The target is the DnaD domain protein from an Erysipelotrichia bacterium.

Target sequence: MKIYQRRYFDRRSWILENISSLNLNSNEVLILLLIDYFNQYNEALNINTLSKGSNMEKTVVDDTISSLISKGYLVLLTDNEQVIFNIDNIFEAKNEMIENNDIFEIFEAEFGRVLSQKEASTISEWLRIYDYNTIIKALREALIYNKKSINYIDKILAKGFENE

Starting minibinder: MTDEEMEEILEEFVKMVKKKFPNISEERAKNLEGYFILYLKDADPDFSDPKKIKKILKEFDKKLS

This is the structural model for those sequences.
Amino acid sequence: MKIYQRRYFDRRSWILENISSLNLNSNEVLILLLIDYFNQYNEALNINTLSKGSNMEKTVVDDTISSLISKGYLVLLTDNEQVIFNIDNIFEAKNEMIENNDIFEIFEAEFGRVLSQKEASTISEWLRIYDYNTIIKALREALIYNKKSINYIDKILAKGFENE
Amino acid sequence: MTDEEMEEILEEFVKMVKKKFPNISEERAKNLEGYFILYLKDADPDFSDPKKIKKILKEFDKKLS
Repeated sequence: MKIYQRRYFDRRSWILENISSLNLNSNEVLILLLIDYFNQYNEALNINTLSKGSNMEKTVVDDTISSLISKGYLVLLTDNEQVIFNIDNIFEAKNEMIENNDIFEIFEAEFGRVLSQKEASTISEWLRIYDYNTIIKALREALIYNKKSINYIDKILAKGFENE
Repeated sequence: MTDEEMEEILEEFVKMVKKKFPNISEERAKNLEGYFILYLKDADPDFSDPKKIKKILKEFDKKLS
């Protein structure tokens, strides 16, 4: 049993304490707190109930959900067409953040320079869609052809690997 | 919505995701599927109207930019 699953663990206080280290904005904090609260009391979780509970427009709720999924903090599971909101990854995020930081260092080492903000943002978007090893495999393929370009690696990820 | 209608919609969704991200991990694909179902349920379209379903799929495709 993980420490954050113990009944004495104050999950919402932990989230509040770690806003900065998790790079959360105010909308993301509010939605995470509501998800944990609604899960605790078996309240319905969907865009409408989150919109009403947060006093945010549905489009803002949707954008916030998309952002939390992109960061790996929100996992949506399906059971008989019912969507279940799981935020447990946020309590393990320090370990995941260390792994994700390693990927940026790997890209900088192989490119021989610091990444631009746009390049780093693109790699962060890849982490939303692809696993770590897939991104590294695409980088290695690009390096075989001496292509140190985010655009080239993006094409490899979108098209698939040539020897497959 | 019938189980058959849901299966057809999810088949189209899976095709869209695989076309856009052929190397997507199983874990991430399942997460996107959950998000699509959440989005679909909130939109609450006429599931018997294929034009409405196609529009929702296109809207969601744009979100995956």

All structures and effects on binding described here are computed, and none has been measured.

## Variant 1: A29L

Ala29 lies in the binder's second helix and has no lasting contact with the target. With leucine in its place, predicted affinity is essentially unchanged, and the starting design remains the reference.

Leu29 does not engage the target either. Elsewhere, binder Arg28 picks up contacts with target Arg128, while binder Lys41 loses its packing against target Glu81. The larger side chain probably has no target surface within reach to bury.

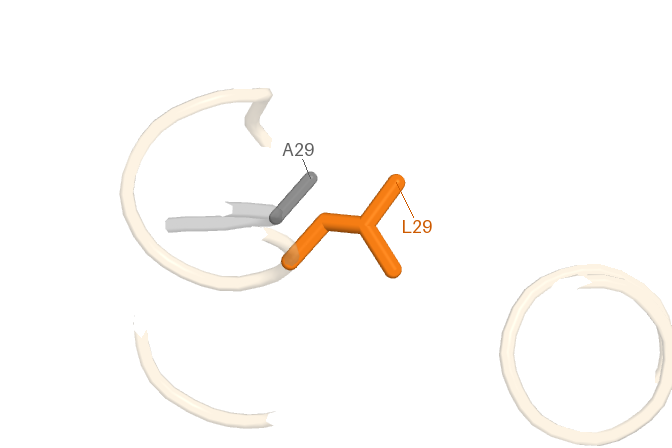
The A29L site, with the old side chain in gray and the new one in orange; target residues, blue in these close-ups, are too distant to appear here. Only one of the repeated predictions is pictured each time, with dashes for its possible hydrogen bonds; the text counts only contacts that most of the models share.

## Variant 2: Y39R

Binder Tyr39, further along helix 2, rests against target Asp62. Replacing it with arginine is predicted to boost binding, and this variant becomes the reference.

Arg39 keeps the contact with Asp62 and adds a salt bridge to it. Binder Leu38 also gains contact with target Leu76, while binder Lys63 gives up its own bridge to Asp62. The likely benefit is charge complementarity, since a flexible, positive side chain suits a carboxylate better than a neutral ring does.

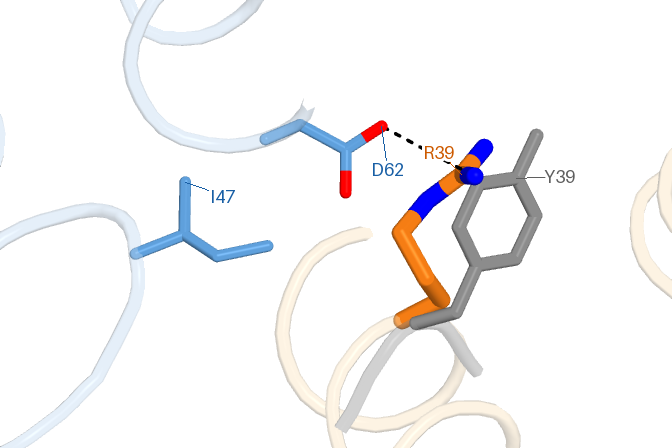
Y39R beside target Ile47 and Asp62.

## Variant 3: D42A

Asp42, in binder helix 2, touches target Ile47 and forms a salt bridge with target Lys58. Predicted affinity is lower with alanine here, so the replacement is dropped.

Ala42 still reaches Ile47 but cannot pair with the lysine. Because the nonpolar contact survives, the missing salt bridge is the most plausible cause.

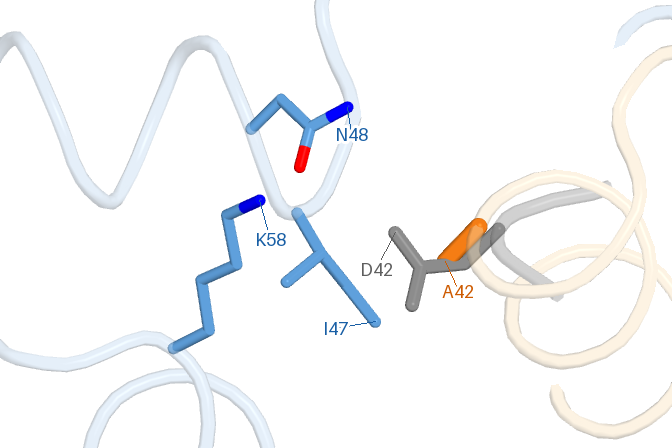
D42A with target Ile47, Asn48 and Lys58.

## Variant 4: N31G

In helix 2, binder Asn31 hydrogen-bonds to the backbone of target Leu74 and Leu76 and lies against Val75. Glycine at this position is predicted to diminish binding, and the reference keeps its asparagine.

Gly31 only grazes Leu76, and the hydrogen bonds are gone. An asparagine amide can both donate and accept hydrogen bonds, which makes it a natural partner for the exposed edge of a strand. Losing that pairing probably explains the result, though glycine may also loosen the helix.

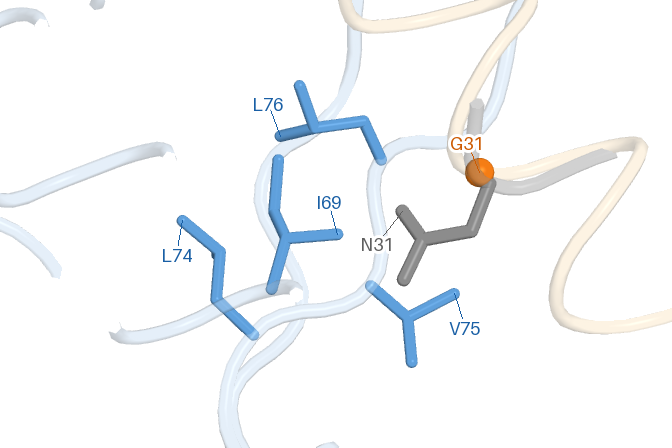
N31G near target Ile69, Leu74, Val75 and Leu76.

## Variant 5: S25Q

Ser25 sits in the loop before binder helix 2, in marginal contact with target Ile129 and Asp131. Glutamine leaves predicted affinity about where it was and is not carried forward.

The longer side chain does form a hydrogen bond with Asp131. Such a bond may be worth little if it merely replaces bonds to water and requires a flexible side chain to hold still.

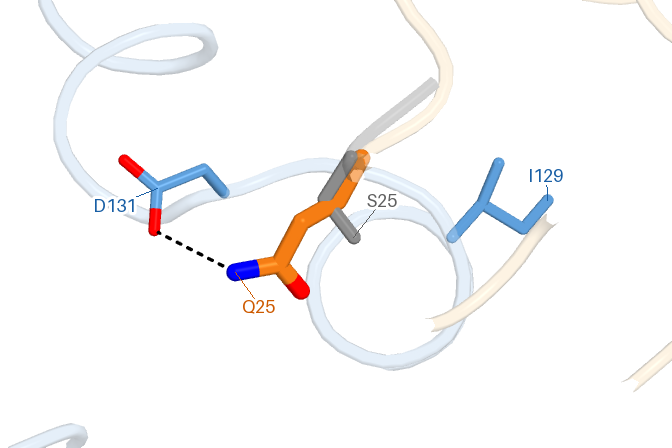
S25Q with target Ile129 and Asp131.

## Variant 6: N31D

This replacement puts aspartate in place of binder Asn31, the residue that bonds to the target backbone at Leu74 and Leu76 and touches Val75. Predicted affinity is much lower, and the reference stands.

Asp31 keeps the Val75 contact but loses the backbone hydrogen bonds. Aspartate has nearly the shape of asparagine, yet its side chain has no hydrogen to donate and would place a negative charge near backbone carbonyl oxygens. That could be why it fares even worse than glycine, which simply leaves the site empty.

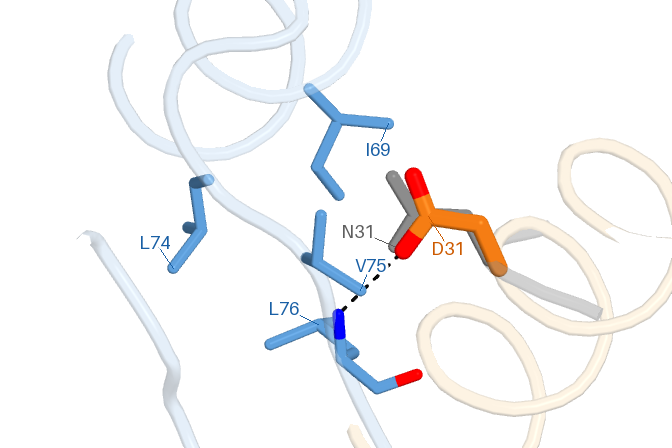
N31D alongside target Ile69, Leu74, Val75 and Leu76.

## Variant 7: I24L

In the reference, the binder's loop residue Ile24 only brushes target Ile129 and Tyr130. Exchanging it for leucine makes no appreciable difference to predicted binding, so isoleucine stays.

Leu24 remains at the fringe of Ile129. Other contacts shift: binder Tyr35 and Lys63 gain polar interactions with target Asp62, and binder Pro22 loses touch with target Ala158. A position so lightly engaged apparently accepts either isomer.

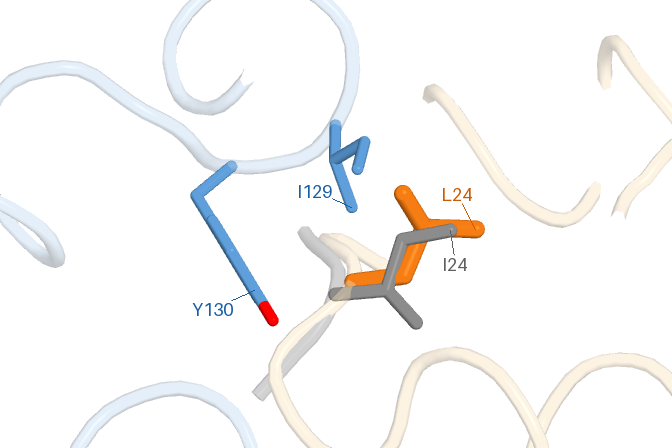
I24L next to target Ile129 and Tyr130.

## Variant 8: P22V+N31E+L38S

Binder Pro22, in the loop, lies against target Ala158 and Lys159, and Asn31 bonds to the target backbone at Leu74 and Leu76. Leu38, in helix 2, fills a largely hydrophobic site formed by target Asn46, Ile47, Ile65, Leu76, Val83 and Phe85. Together, the three replacements are predicted to diminish binding severely, and none is kept.

The modelled complex is too uncertain for new contacts to be read from it. Serine is small and polar for the leucine's site, and glutamate, like aspartate, lacks the amide donor at position 31. Either could be damaging, but their effects cannot be separated from each other or from that of Val22.

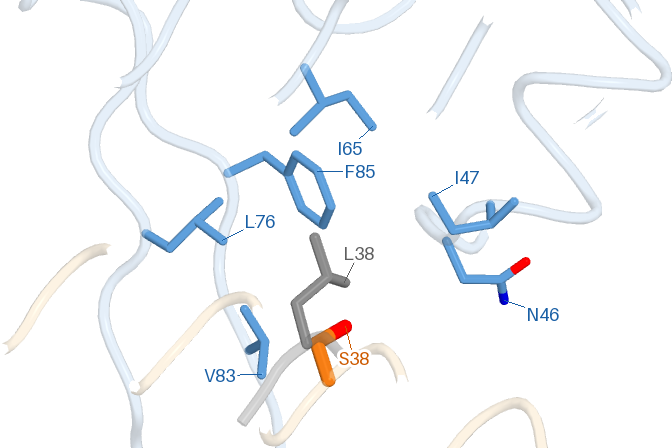
The L38S replacement with target Asn46, Ile47, Ile65, Leu76, Val83 and Phe85.

## Variant 9: K20I+K30R+Y35F

Lys20 in binder helix 1 has no persistent target contact, and Lys30 in helix 2 just reaches target Leu76. Binder Tyr35, also in helix 2, hydrogen-bonds to target Asp62 and nestles against it and against Ile65, Ser66, Ile69 and Leu76. The combination has a far lower predicted affinity and is set aside.

Phe35 preserves the ring's packing but has no hydroxyl for Asp62. Ile20 and Arg30 make only glancing contact, with target Ala158 and Leu76 respectively. Binder Asn31 also loses its bond to target Leu74, and binder Leu38 loses contact with target Leu76 and Val83. The missing hydroxyl is a reasonable suspect, although this variant does not isolate it.

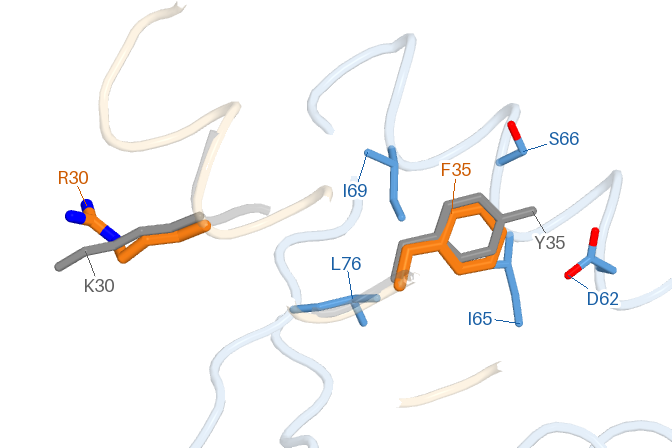
Y35F and K30R with target Asp62, Ile65, Ser66, Ile69 and Leu76.

## Variant 10: K30E

Here the charge is reversed at binder Lys30, which has only a faint contact with target Leu76. Predicted binding holds roughly level, and the reference is unchanged.

Glu30 is just as peripheral as the lysine. With no charged partner on the target, the sign of this residue seems to matter little.

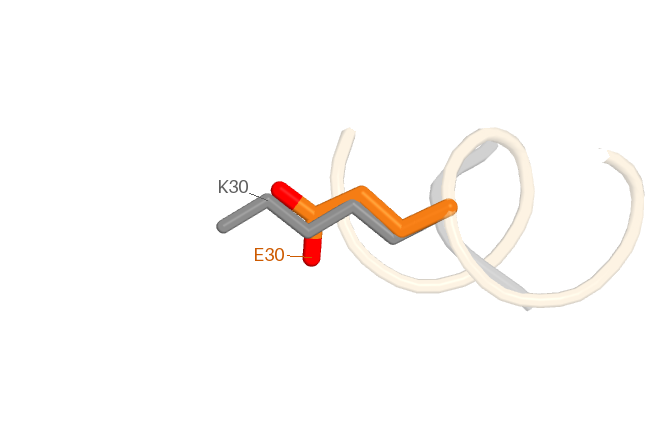
The K30E site, with no target residue near enough to be drawn.

## Variant 11: S25G+L38A+D42N

Binder Ser25 skims target Ile129 and Asp131, Leu38 occupies the hydrophobic site around target Ile47, Leu76, Val83 and Phe85, and Asp42 pairs with target Lys58 while touching Ile47. Changing all three is predicted to diminish binding greatly, so the variant goes no further.

Gly25 stays marginal. Ala38 retains only Val83 from the leucine's surroundings, and Asn42 keeps Ile47 but trades the salt bridge for a hydrogen bond to Lys58. An underfilled hydrophobic site and a weakened charge pair probably both contribute, in unknown proportions. A few contacts gained elsewhere, such as binder Arg39 with target Ile47, do not make up the difference.

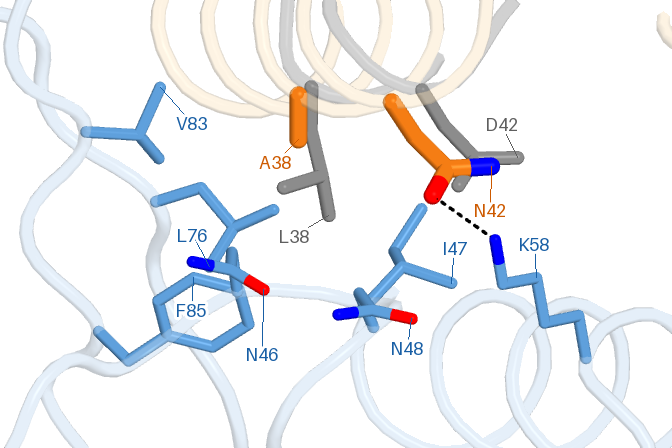
L38A and D42N with target Asn46, Ile47, Asn48, Lys58, Leu76, Val83 and Phe85.

## Variant 12: Y35R

Arginine replaces binder Tyr35, whose hydroxyl bonds to target Asp62 and whose ring lies among Ile65, Ser66, Ile69 and Leu76. Predicted affinity is sharply lower, and tyrosine is retained.

Arg35 forms a salt bridge with Asp62 and touches Ile69, but the rest of the packing disappears. Binder Asn31 also loses its hold on target Leu74 and Val75. The same exchange helps at position 39, where the ring touches only Asp62. At position 35 the ring covers a broad, partly hydrophobic surface, and a charge pair apparently cannot substitute for that.

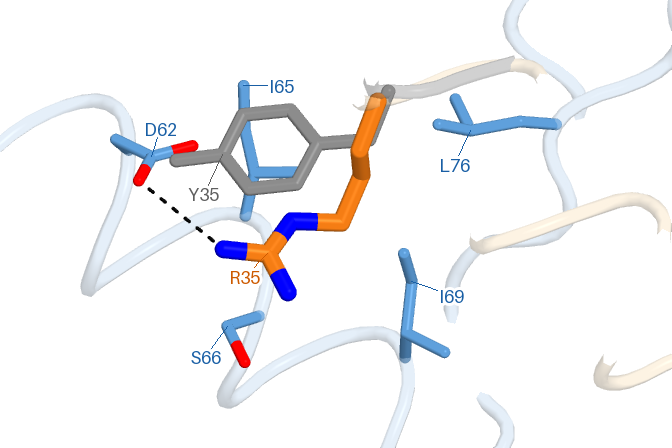
Y35R with target Asp62, Ile65, Ser66, Ile69 and Leu76.

## Variant 13: K63E

Lys63, in binder helix 3, sits at the margin of target Asp62 and Ser66 in the reference. Glutamate is predicted to diminish binding and is not adopted.

Glu63 has no stable target contact. Further away, binder Asn23 loses its packing against target Tyr130 and Phe161, and binder Leu38 loses Leu76. Lys63 bridges to Asp62 in several related models, so the reversal probably turns an attraction into a repulsion. Unlike position 30, this lightly engaged position faces an acidic part of the target.

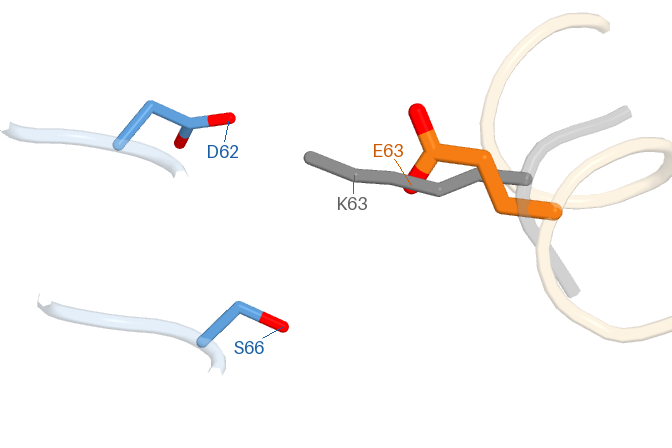
K63E near target Asp62 and Ser66.

## Variant 14: R28M

Early in helix 2, binder Arg28 hydrogen-bonds to the backbone of target Leu127 and Arg128 and lies against Arg128 and Ile129. With methionine, predicted affinity is higher. The new reference therefore carries both Y39R and R28M.

Met28 gives up those hydrogen bonds and settles against target Ile69. Binder Asn31 gains contact with Ile69 too, while binder Tyr35 bonds to the backbone of target Asp62 and binder Lys63 regains its salt bridge with that residue. Covering a hydrophobic side chain seems to be worth more here than the arginine's polar contacts. Removing a positive charge from beside target Arg128 may also help.

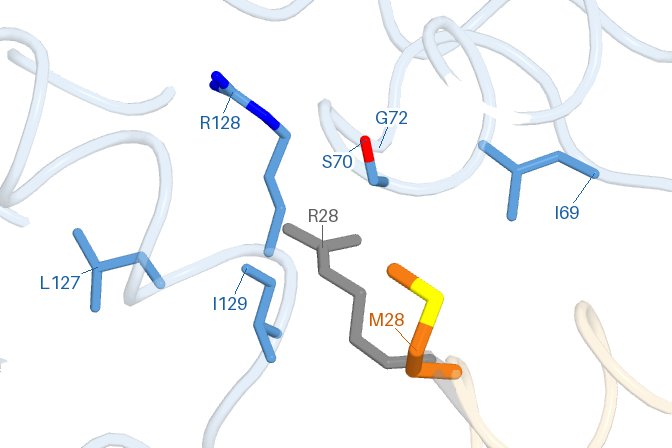
R28M with target Ile69, Ser70, Gly72, Leu127, Arg128 and Ile129.

## Variant 15: G34A+L40V+P50L

Gly34, in binder helix 2, is only loosely in touch with target Leu76, Thr78 and Val83. Leu40 in the same helix and Pro50 in helix 3 make no regular target contact. The set is predicted to boost binding, and all three replacements enter the reference.

Ala34 fits against target Leu76 and Leu77, although binder Leu38 loses contact with Ile65 and Leu76. Val40 and Leu50 stay off the interface. The added methyl group plausibly fills a gap against the target strand, and alanine favors a helix more than glycine does. The other two replacements could act through the binder's fold, so the gain cannot be assigned to any one of the three.

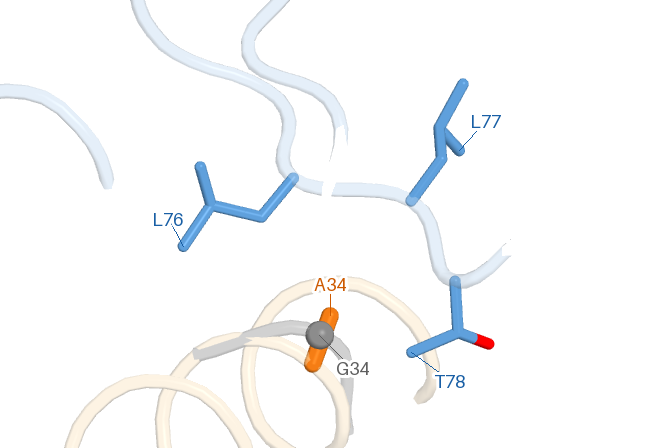
The G34A replacement with target Leu76, Leu77 and Thr78.

## Variant 16: D42A+F47L+K55E

Binder Asp42 contacts target Ile47 and forms its salt bridge with Lys58. Binder Phe47, in a loop, and Lys55, in helix 3, have no consistent partners on the target. Predicted affinity is lower for this combination, which leaves the reference in place.

Ala42 again keeps only Ile47, and neither Leu47 nor Glu55 of the binder engages the target. Since D42A alone is unfavorable in variant 3, the lost salt bridge is a likely explanation, though the other replacements may contribute.

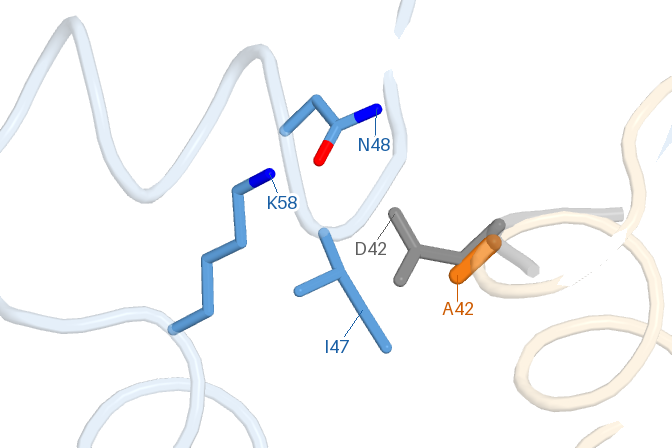
D42A, as part of this combination, with target Ile47, Asn48 and Lys58.

## Variant 17: A43V

Ala43, in binder helix 2, makes no sustained contact with the target. Valine is predicted to have little effect on binding and is not taken up.

Val43 also stays clear of the target, so its extra bulk presumably adds nothing to the interface.

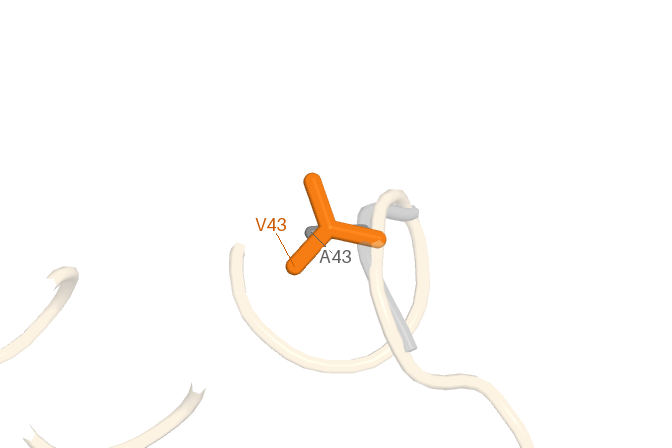
The A43V site, where no target residue lies close enough to be shown.

## The final design and what the target favors

The best design is variant 15, which carries R28M+G34A+Y39R+L40V+P50L relative to the start. Its predicted affinity is much higher than that of the starting design, and its interface is modelled with confidence.

Final sequence: MTDEEMEEILEEFVKMVKKKFPNISEEMAKNLEAYFILRVKDADPDFSDLKKIKKILKEFDKKLS

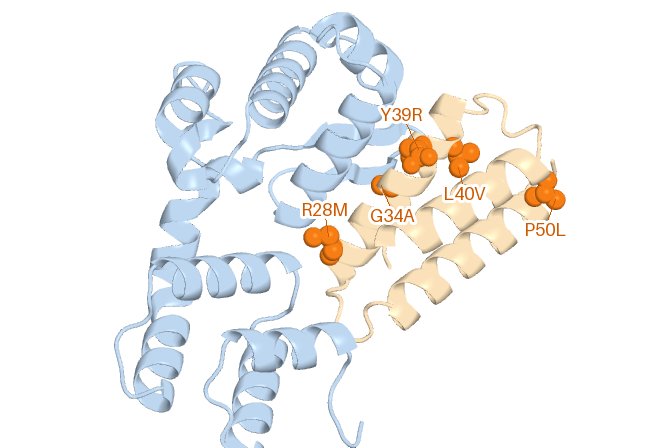
The whole final complex, with the target in pale blue, the binder in pale orange and side chains that differ from the start as orange spheres.

The predictions favor a binder whose second helix carries most of the interface. Position 31 calls for asparagine, whose amide bonds to the target backbone at Leu74 and Leu76. Position 35 favors tyrosine, with its ring against target Ile65, Ile69 and Leu76 and its hydroxyl at Asp62. Position 38 appears to need a sizeable hydrophobic side chain such as leucine for target Ile47, Val83 and Phe85, though it is only varied in combinations. Methionine is preferred to arginine at position 28, where it touches target Ile69 and Ile129 in the final model. Alanine at 34 fits against the target strand, but its benefit is not separated from those of Val40 and Leu50.

Around this core, the predictions favor matched charges: binder Arg39 and Lys63 facing target Asp62, and binder Asp42 facing target Lys58. The binder loop at positions 22 to 25 adds contacts around target Ile129, Tyr130 and Leu157 to Phe161, but the single replacements tried there bring no predicted gain, nor do those at positions 29, 30 and 43.

The changes to avoid, on these predictions, are removing the amide at 31, trading the ring at 35 for a charge, removing the acid at 42 and placing an acid at 63. Shrinking residue 38 or dropping the hydroxyl at 35 also looks risky. A new hydrogen bond or salt bridge does not by itself raise predicted affinity, especially when it comes at the cost of hydrophobic packing.